# Design review: a nanobody against a Eubacteriales 3H domain-containing protein

The target is a 3H domain-containing protein from Eubacteriales.

Target sequence: MIATPRGYILAQKKTGLVRRIPCRHKAQEMKEEMEILVDNGCTILDVIVEHPVYGQLVGQLNASTRYDISEFLKKVEKSEAAPLCGLTGGVHLHTVVCPDETAYKRVTDELRARGFLYE

Starting nanobody, numbered sequentially along the chain: QVQLQESGGGLVQAGGSLRLSCAASGTIRGILYTGWYRQAPGKEREFVATIYNGGETEYADSVKGRFTISRDNAKNTVYLQMNSLKPEDTAVYYCAVLRFTDESTRYWGQGTQVTVSS

A model of the two together, with the target as the first chain:
Amino acid sequence: MIATPRGYILAQKKTGLVRRIPCRHKAQEMKEEMEILVDNGCTILDVIVEHPVYGQLVGQLNASTRYDISEFLKKVEKSEAAPLCGLTGGVHLHTVVCPDETAYKRVTDELRARGFLYE
Amino acid sequence: QVQLQESGGGLVQAGGSLRLSCAASGTIRGILYTGWYRQAPGKEREFVATIYNGGETEYADSVKGRFTISRDNAKNTVYLQMNSLKPEDTAVYYCAVLRFTDESTRYWGQGTQVTVSS
């Protein structure tokens, strides 16, 4: 193992179960949906919207904490990204990294209970 | 894995109406939306209308108020009612579905010709 000027941690990629989770919710529910994911130890890599006109639109997120979510939401509020969040009736896909299958199950169960899981 | 069968195209005079049908078969679980697109000779394919699984609809500006998309879940069929047709509506109309599961996949029909005489 080698430390570099950019730090030992930067050389390591996050490991775990990579899953795609189809979600549906209103724009104002985005914070709650994302918090379910990170509170269970998952990292949200992206948001994928399959737009009927523009095709696949991918936004990089890389959020692991509630702080990351808060910073993302401030950027969305102040930018032109708000139209993207409302596209496709609120249906989107998240690529997430979960620590294990148990965490993935907890996340999907909670998303389903809140009505955020698109199924 | 999803097969789409369009029907209902044809020749019609300006001001007339047609109803297109798109019947889906195969593995139809997880369809997010079904849409209609059209392509005139020498032009790029353009969006016409879409209906989402939850029933929400969207239309291109050029067809709003004239076209209506609808769905019959019992028949797994999506319709495009086209009223007040204009010569510029002449195109091959394609049905497409986006299937969402753990991946997203877009399926296309073969297309149906709509010709509106001036």

All structures here are modeled, and every binding outcome is a prediction from those models, not a measurement.

## 1. p.Asn53His

With p.Asn53His in the binder's CDR2, predicted binding is unchanged. Asn53 rests against target Tyr118, whereas histidine only grazes that ring and target Arg24. Elsewhere, binder Tyr33 gains contact with target His51. Exchanging one largely uncharged polar side chain for another seems to offer little, and the starting design remains the incumbent.

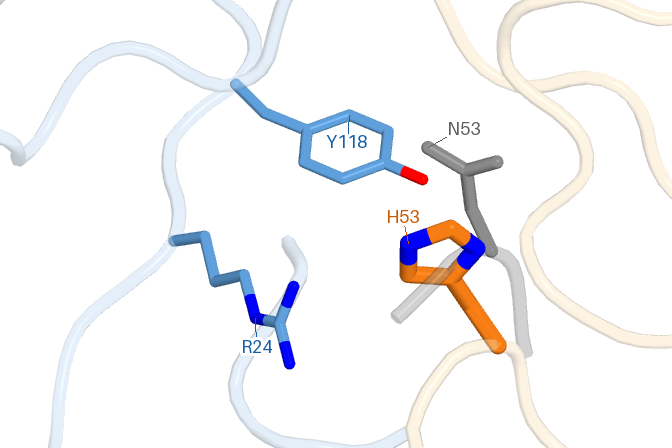
Close-up of p.Asn53His, with the old side chain in gray, the new one in orange, and target Arg24 and Tyr118 in blue. Throughout, dashed lines are the polar contacts of just the one model drawn; the discussion ignores those that don't recur across predictions.

## 2. p.Thr101Val

The CDR3 mutation p.Thr101Val is predicted to be neutral. Threonine and valine both just brush target Pro22, although neighboring binder Phe100 now packs against that proline. Position 101 probably lies too near the margin for the swap of a hydroxyl for a methyl to matter. The mutation is not kept.

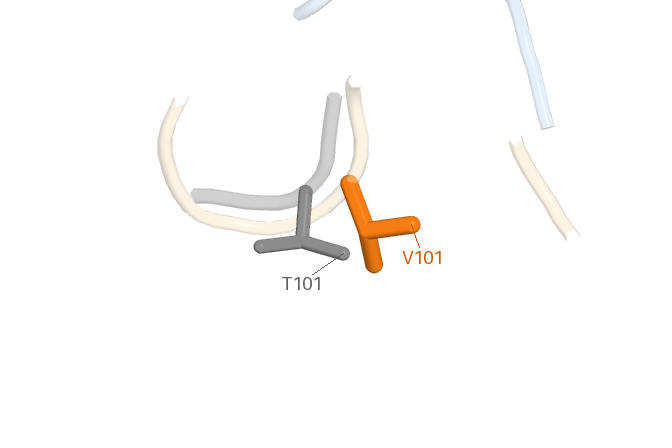
Close-up of p.Thr101Val, with no target residue near enough to draw.

## 3. p.Asn53Phe and p.Leu98Asn

This variant combines p.Asn53Phe in CDR2 with p.Leu98Asn in CDR3 and greatly underperforms in silico. In the incumbent, Asn53 lies against target Tyr118 and Leu98 against target Glu50. The variant cannot be placed reliably on the target, so its contacts are unknown. Added bulk at 53, lost hydrophobic surface at 98, or both could be responsible, and neither mutation is retained.

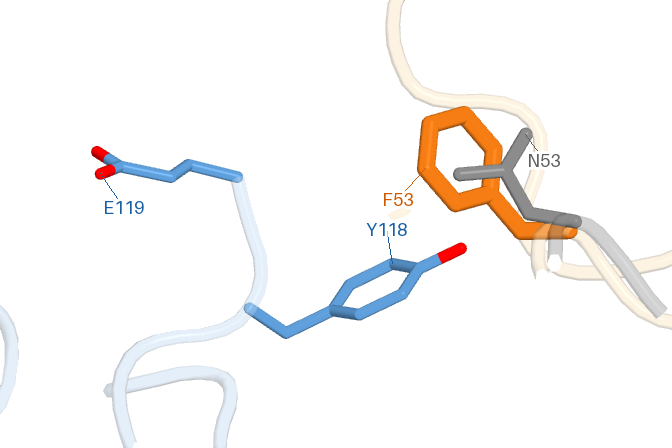
The p.Asn53Phe site beside target Tyr118 and Glu119, with the variant laid onto the earlier design's pose.

## 4. p.Tyr33Lys

In CDR1, p.Tyr33Lys is predicted to be strongly deleterious. Tyr33 hydrogen-bonds to the backbone of target Glu50 and His51 while packing against Glu50 and Pro52. With lysine, no dependable binding arrangement emerges. A positive charge near a glutamate looks attractive, but a flexible chain probably cannot replace a rigid ring that both packs and positions a hydroxyl. Tyr33 stays.

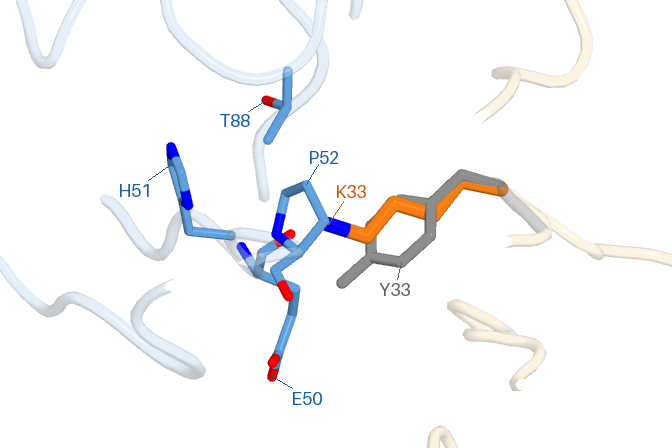
The p.Tyr33Lys variant superimposed on the earlier design's pose, with target Glu50, His51, Pro52 and Thr88.

## 5. p.Phe100Arg

After p.Phe100Arg in CDR3, predicted binding is sharply reduced. Phe100 sits against target Glu50, Val91, His92 and Leu93, while the arginine variant has no trustworthy modeled position. Despite the nearby glutamate, the valine and leucine make this patch substantially nonpolar, so burying a charge there is likely costly. The incumbent stands.

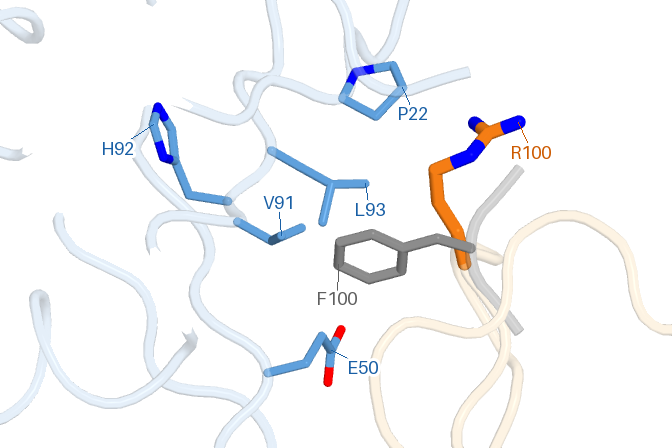
View of p.Phe100Arg with target Pro22, Glu50, Val91, His92 and Leu93.

## 6. p.Tyr33Leu

The variant carrying p.Tyr33Leu in CDR1 underperforms in silico by a wide margin. Leucine lacks the hydroxyl that tyrosine offers to the backbone of target Glu50 and His51, and the modeled complex becomes uncertain. Hydrophobicity alone appears insufficient here, since the site probably also needs tyrosine's reach and hydrogen bonding. The mutation is dropped.

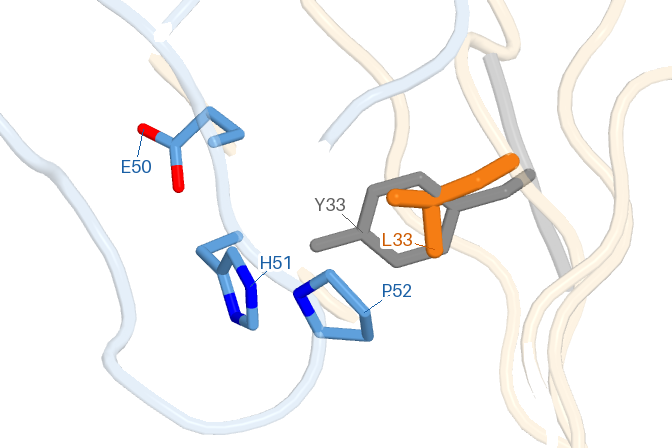
View of p.Tyr33Leu with target Glu50, His51 and Pro52.

## 7. p.Asn53Asp

The CDR2 mutation p.Asn53Asp is predicted to be beneficial. Aspartate keeps asparagine's packing against target Tyr118, adds a hydrogen bond to it, and forms a salt bridge with target Arg24. Binder Tyr33 also gains contact with target His51. The likely advantage is a negative charge beside the arginine with almost no change in size, which histidine did not supply. This variant becomes the incumbent.

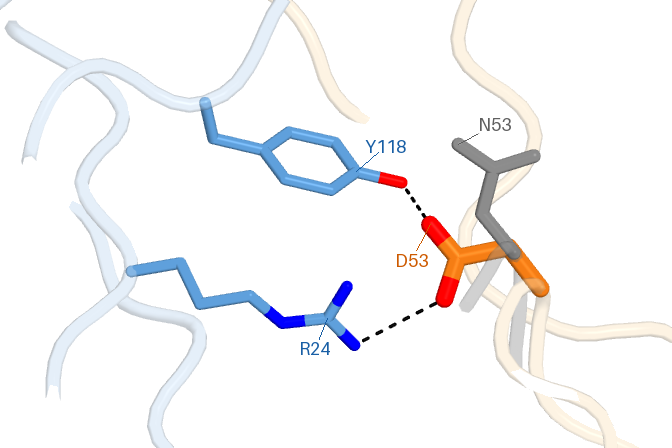
The p.Asn53Asp site with target Arg24 and Tyr118.

## 8. p.Phe100Ile

With p.Phe100Ile in CDR3, the variant greatly outperforms the incumbent in silico. In the Asp53 background, Phe100 contacts target Pro22, Glu50, Val91, His92, Leu93 and Tyr118, of which isoleucine retains only Leu93 and Tyr118. Binder Tyr33 also loses its packing with target His51, and binder Tyr52 with target Pro52.

These losses do not explain the gain. One possibility is that a smaller aliphatic side chain fits the nonpolar patch with less strain. The new incumbent carries Asp53 and Ile100.

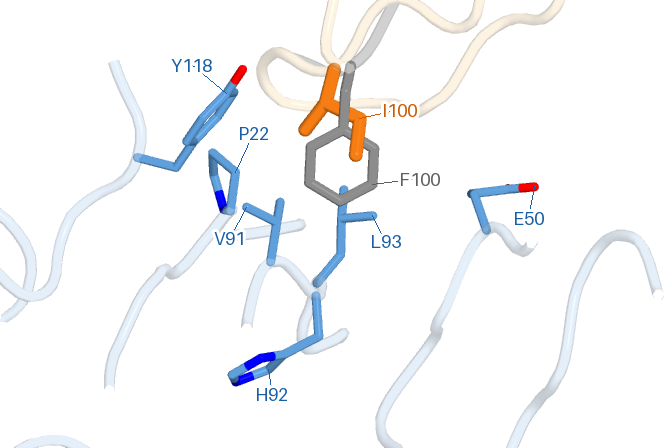
Close-up of p.Phe100Ile among target Pro22, Glu50, Val91, His92, Leu93 and Tyr118.

## 9. p.Tyr33Lys and p.Ser104Arg

Pairing p.Tyr33Lys in CDR1 with p.Ser104Arg in CDR3 is predicted to be highly deleterious. Both original residues pack against target Glu50, with Tyr33 hydrogen-bonding to its backbone and Ser104 to its side chain. The variant yields no reliable complex and is discarded. Because Lys33 was already damaging alone, this result says little about Arg104.

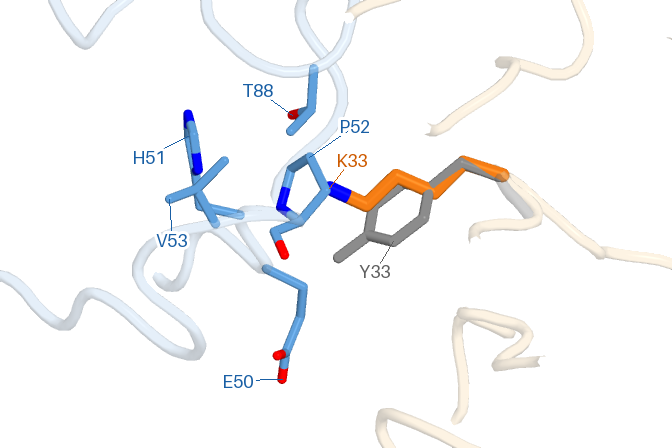
The p.Tyr33Lys site with target Glu50, His51, Pro52, Val53 and Thr88, the variant overlaid on the earlier design's pose.

## 10. p.Ile100Val

The CDR3 mutation p.Ile100Val leaves predicted binding unchanged. Valine meets target Leu93 and Tyr118 just as isoleucine does. This suggests that the patch suits a compact, branched hydrophobic residue and does not depend on isoleucine's extra carbon. The incumbent keeps Ile100.

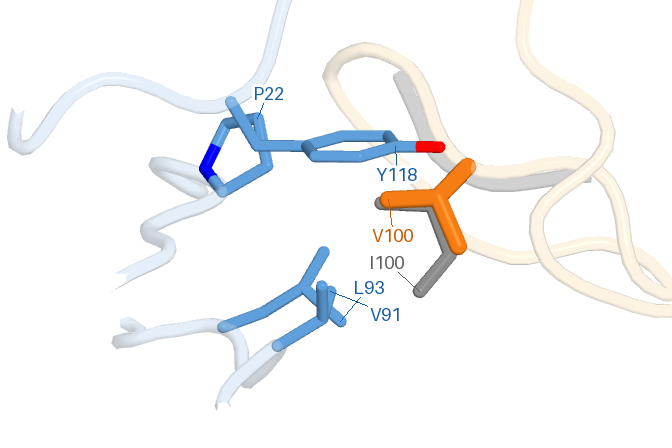
View of p.Ile100Val with target Pro22, Val91, Leu93 and Tyr118.

## 11. p.Asp53Asn and p.Arg106Thr

When p.Asp53Asn in CDR2 accompanies p.Arg106Thr in CDR3, predicted binding is reduced. Asn53 gives up the salt bridge to target Arg24 and the hydrogen bond to target Tyr118. Arg106 pairs with target Glu50 in the incumbent, but threonine makes no lasting contact. Binder Tyr33 also loses its hold on Glu50, and new contacts from binder Ile31, Tyr33 and Tyr52 evidently do not compensate.

Variant 7 suggests that removing Asp53 contributes, while the share due to Thr106 is unresolved. Neither mutation is kept.

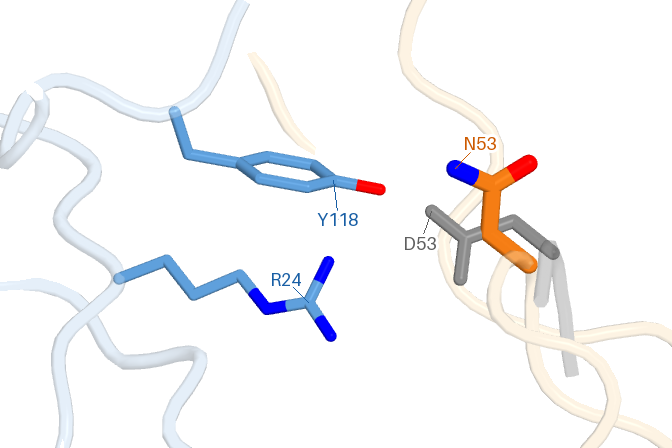
Close-up of p.Asp53Asn with target Arg24 and Tyr118.

## 12. p.Gly30Ala and p.Tyr33Ser

The CDR1 pair p.Gly30Ala and p.Tyr33Ser underperforms in silico. Position 30 only skims target Tyr118 before and after. Ser33 loses tyrosine's contacts with target Glu50, His51 and Pro52, and the salt bridge from binder Arg106 to Glu50 disappears. Serine has a hydroxyl but is probably too short to deliver it to the target backbone, making it the likelier cause, though it is not tested alone. The incumbent is retained.

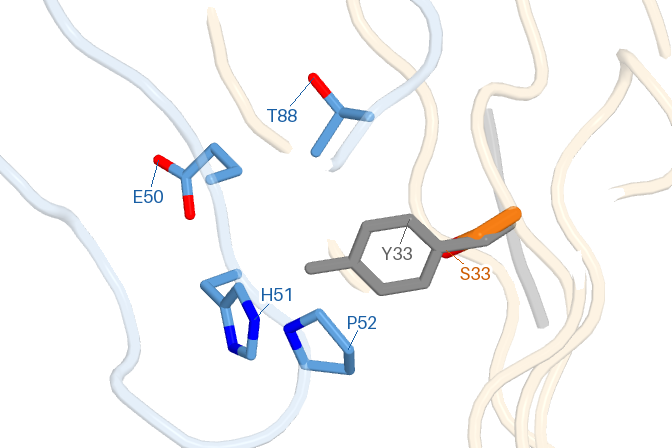
The p.Tyr33Ser site with target Glu50, His51, Pro52 and Thr88.

## 13. p.Leu32Val and p.Leu98Tyr

With p.Leu32Val in CDR1 and p.Leu98Tyr in CDR3, predicted binding is greatly reduced. Val32 still meets target Val91 and adds Tyr118, while Tyr98, like leucine, lies against target Glu50. Other contacts appear, but binder Tyr33 and Ser104 stop packing against Glu50, and Tyr33 loses its hydrogen bond to the target His51 backbone. The ring at 98 may crowd these neighbors, although Val32 cannot be ruled out. Both mutations are set aside.

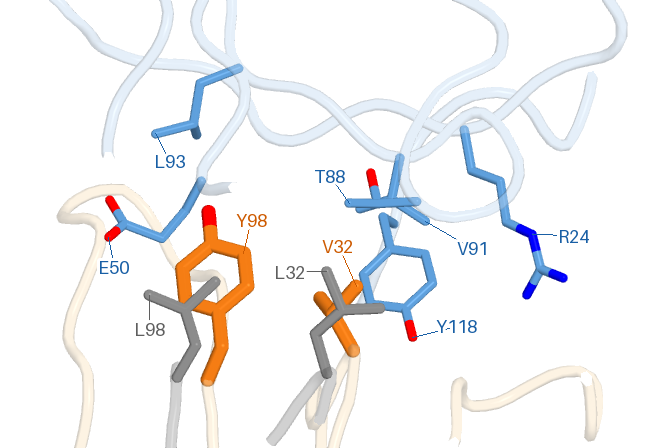
View of p.Leu32Val and p.Leu98Tyr with target Arg24, Glu50, Thr88, Val91, Leu93 and Tyr118.

## 14. p.Asp102Pro

In CDR3, p.Asp102Pro is predicted to be neutral. Asp102 has only glancing contact with target Arg20, Pro22 and Leu93, whereas proline settles against Pro22. Binder Glu103 gains packing and a salt bridge with target Arg20, and binder Ser104 reaches target Leu93. The added contacts bring no net benefit, perhaps because they lie toward the exposed rim. Asp102 stays.

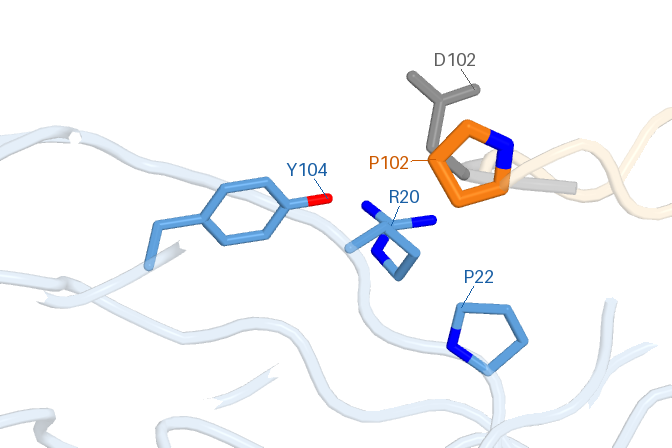
Close-up of p.Asp102Pro with the target's Arg20, Pro22 and Tyr104.

## 15. p.Tyr52Asp and p.Thr101Glu

Together, p.Tyr52Asp in CDR2 and p.Thr101Glu in CDR3 are predicted to be deleterious. Binder Tyr52 leans on target Thr88, but aspartate finds no stable partner. Position 101 stays marginal, brushing target Pro22 and no longer Leu93. Lost aromatic packing is a plausible cause, though the added negative charges may also matter and the mutations are not separated. Neither is carried forward.

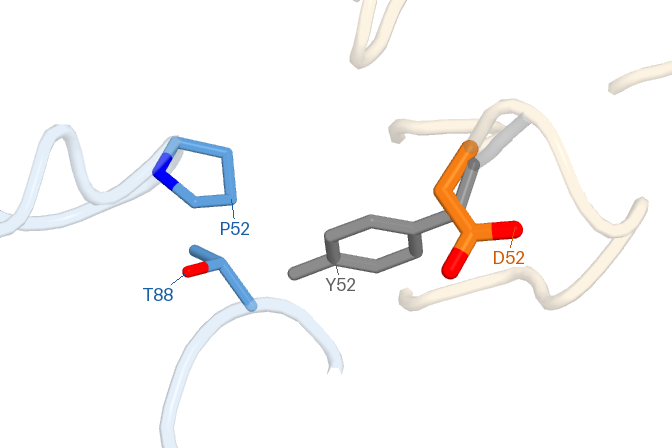
View of p.Tyr52Asp with target Pro52 and Thr88.

## 16. p.Leu98Phe

The CDR3 variant p.Leu98Phe underperforms severely in silico. Phenylalanine still packs against target Glu50, but the surrounding hydrogen bonds change. Binder Tyr33 leaves the backbone of target Glu50 and His51 for the Glu50 side chain, and binder Ser104 loses its bond to that glutamate. Extra packing by binder Tyr33 and Tyr52 does not offset this. As with Tyr98, a rigid ring appears to disrupt its neighbors, and here no second mutation clouds the result. The incumbent holds.

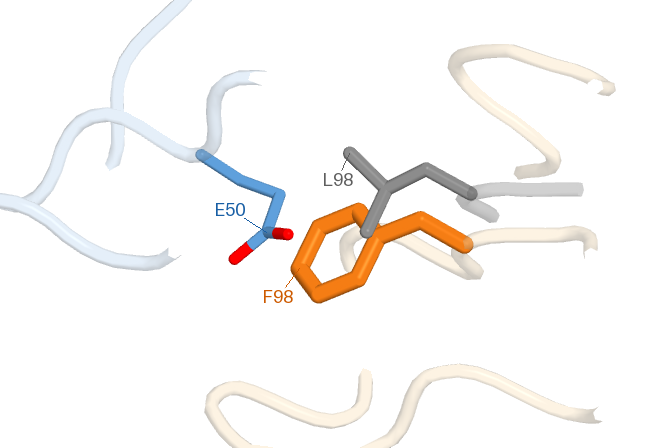
The p.Leu98Phe site with target Glu50.

## 17. p.Gly30Asn and p.Leu98Met

With p.Gly30Asn in CDR1 and p.Leu98Met in CDR3, predicted binding is improved. Asn30 lightly touches target Glu119 as well as the Tyr118 that glycine skimmed. Met98 preserves packing against target Glu50, which binder Ile100 now also reaches, while binder Arg106 loses its salt bridge to that residue. Flexible, unbranched methionine may fit where rings do not, but the gain cannot be assigned to either mutation alone. Both are carried forward.

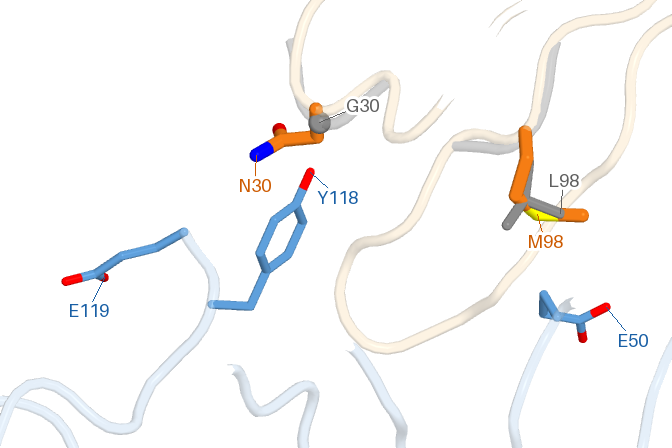
Close-up of p.Leu98Met and p.Gly30Asn with target Glu50, Tyr118 and Glu119.

## The resulting design and what the target favors

The best design carries p.Gly30Asn, p.Asn53Asp, p.Leu98Met and p.Phe100Ile. It far outperforms the starting nanobody in silico, and its interface is modeled with confidence.

Final sequence: QVQLQESGGGLVQAGGSLRLSCAASGTIRNILYTGWYRQAPGKEREFVATIYDGGETEYADSVKGRFTISRDNAKNTVYLQMNSLKPEDTAVYYCAVMRITDESTRYWGQGTQVTVSS

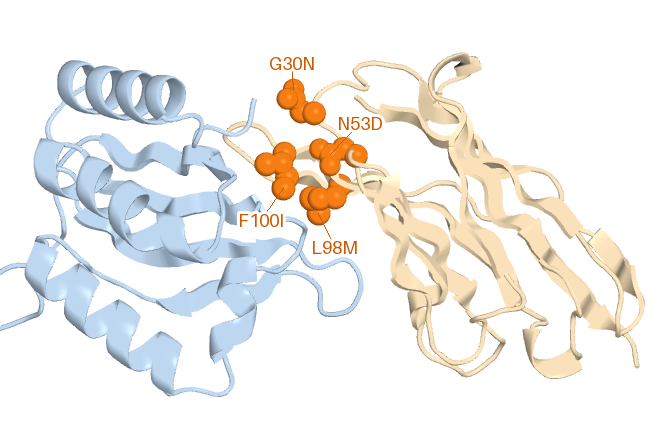
The whole final complex, with the target in pale blue, the binder in pale orange, and side chains that differ from the start as orange spheres.

The predictions favor a binder built around the target stretch from Glu50 to Val53. Binder Tyr33 packs there and hydrogen-bonds to the backbone, and every variant that replaces it underperforms. Binder Ser104 bonds to Glu50, and binder Arg106 ends up bonding to the His51 backbone, so its earlier salt bridge appears dispensable. The binder's framework residues Tyr37 and Phe47, with CDR2 Thr50, surround target Pro52, although no variant tests them.

Beyond this core, the predictions favor aspartate at binder position 53, facing target Arg24 and Tyr118, and a compact aliphatic residue, isoleucine or valine, at 100, against target Leu93 and Tyr118. Position 98 suits a nonaromatic hydrophobic chain, either leucine or methionine, the latter tested only alongside Asn30. Binder Leu32 and Tyr52 supply flanking packing against target Val91 and Thr88, while the single mutations at 101 and 102 make little difference.

The predictions argue against aromatic rings at 98, and against placing lysine at 33 or arginine at 100 merely because target Glu50 is close. They favor preserving the hydrogen bonds from binder Tyr33 to the target backbone over collecting extra contacts elsewhere.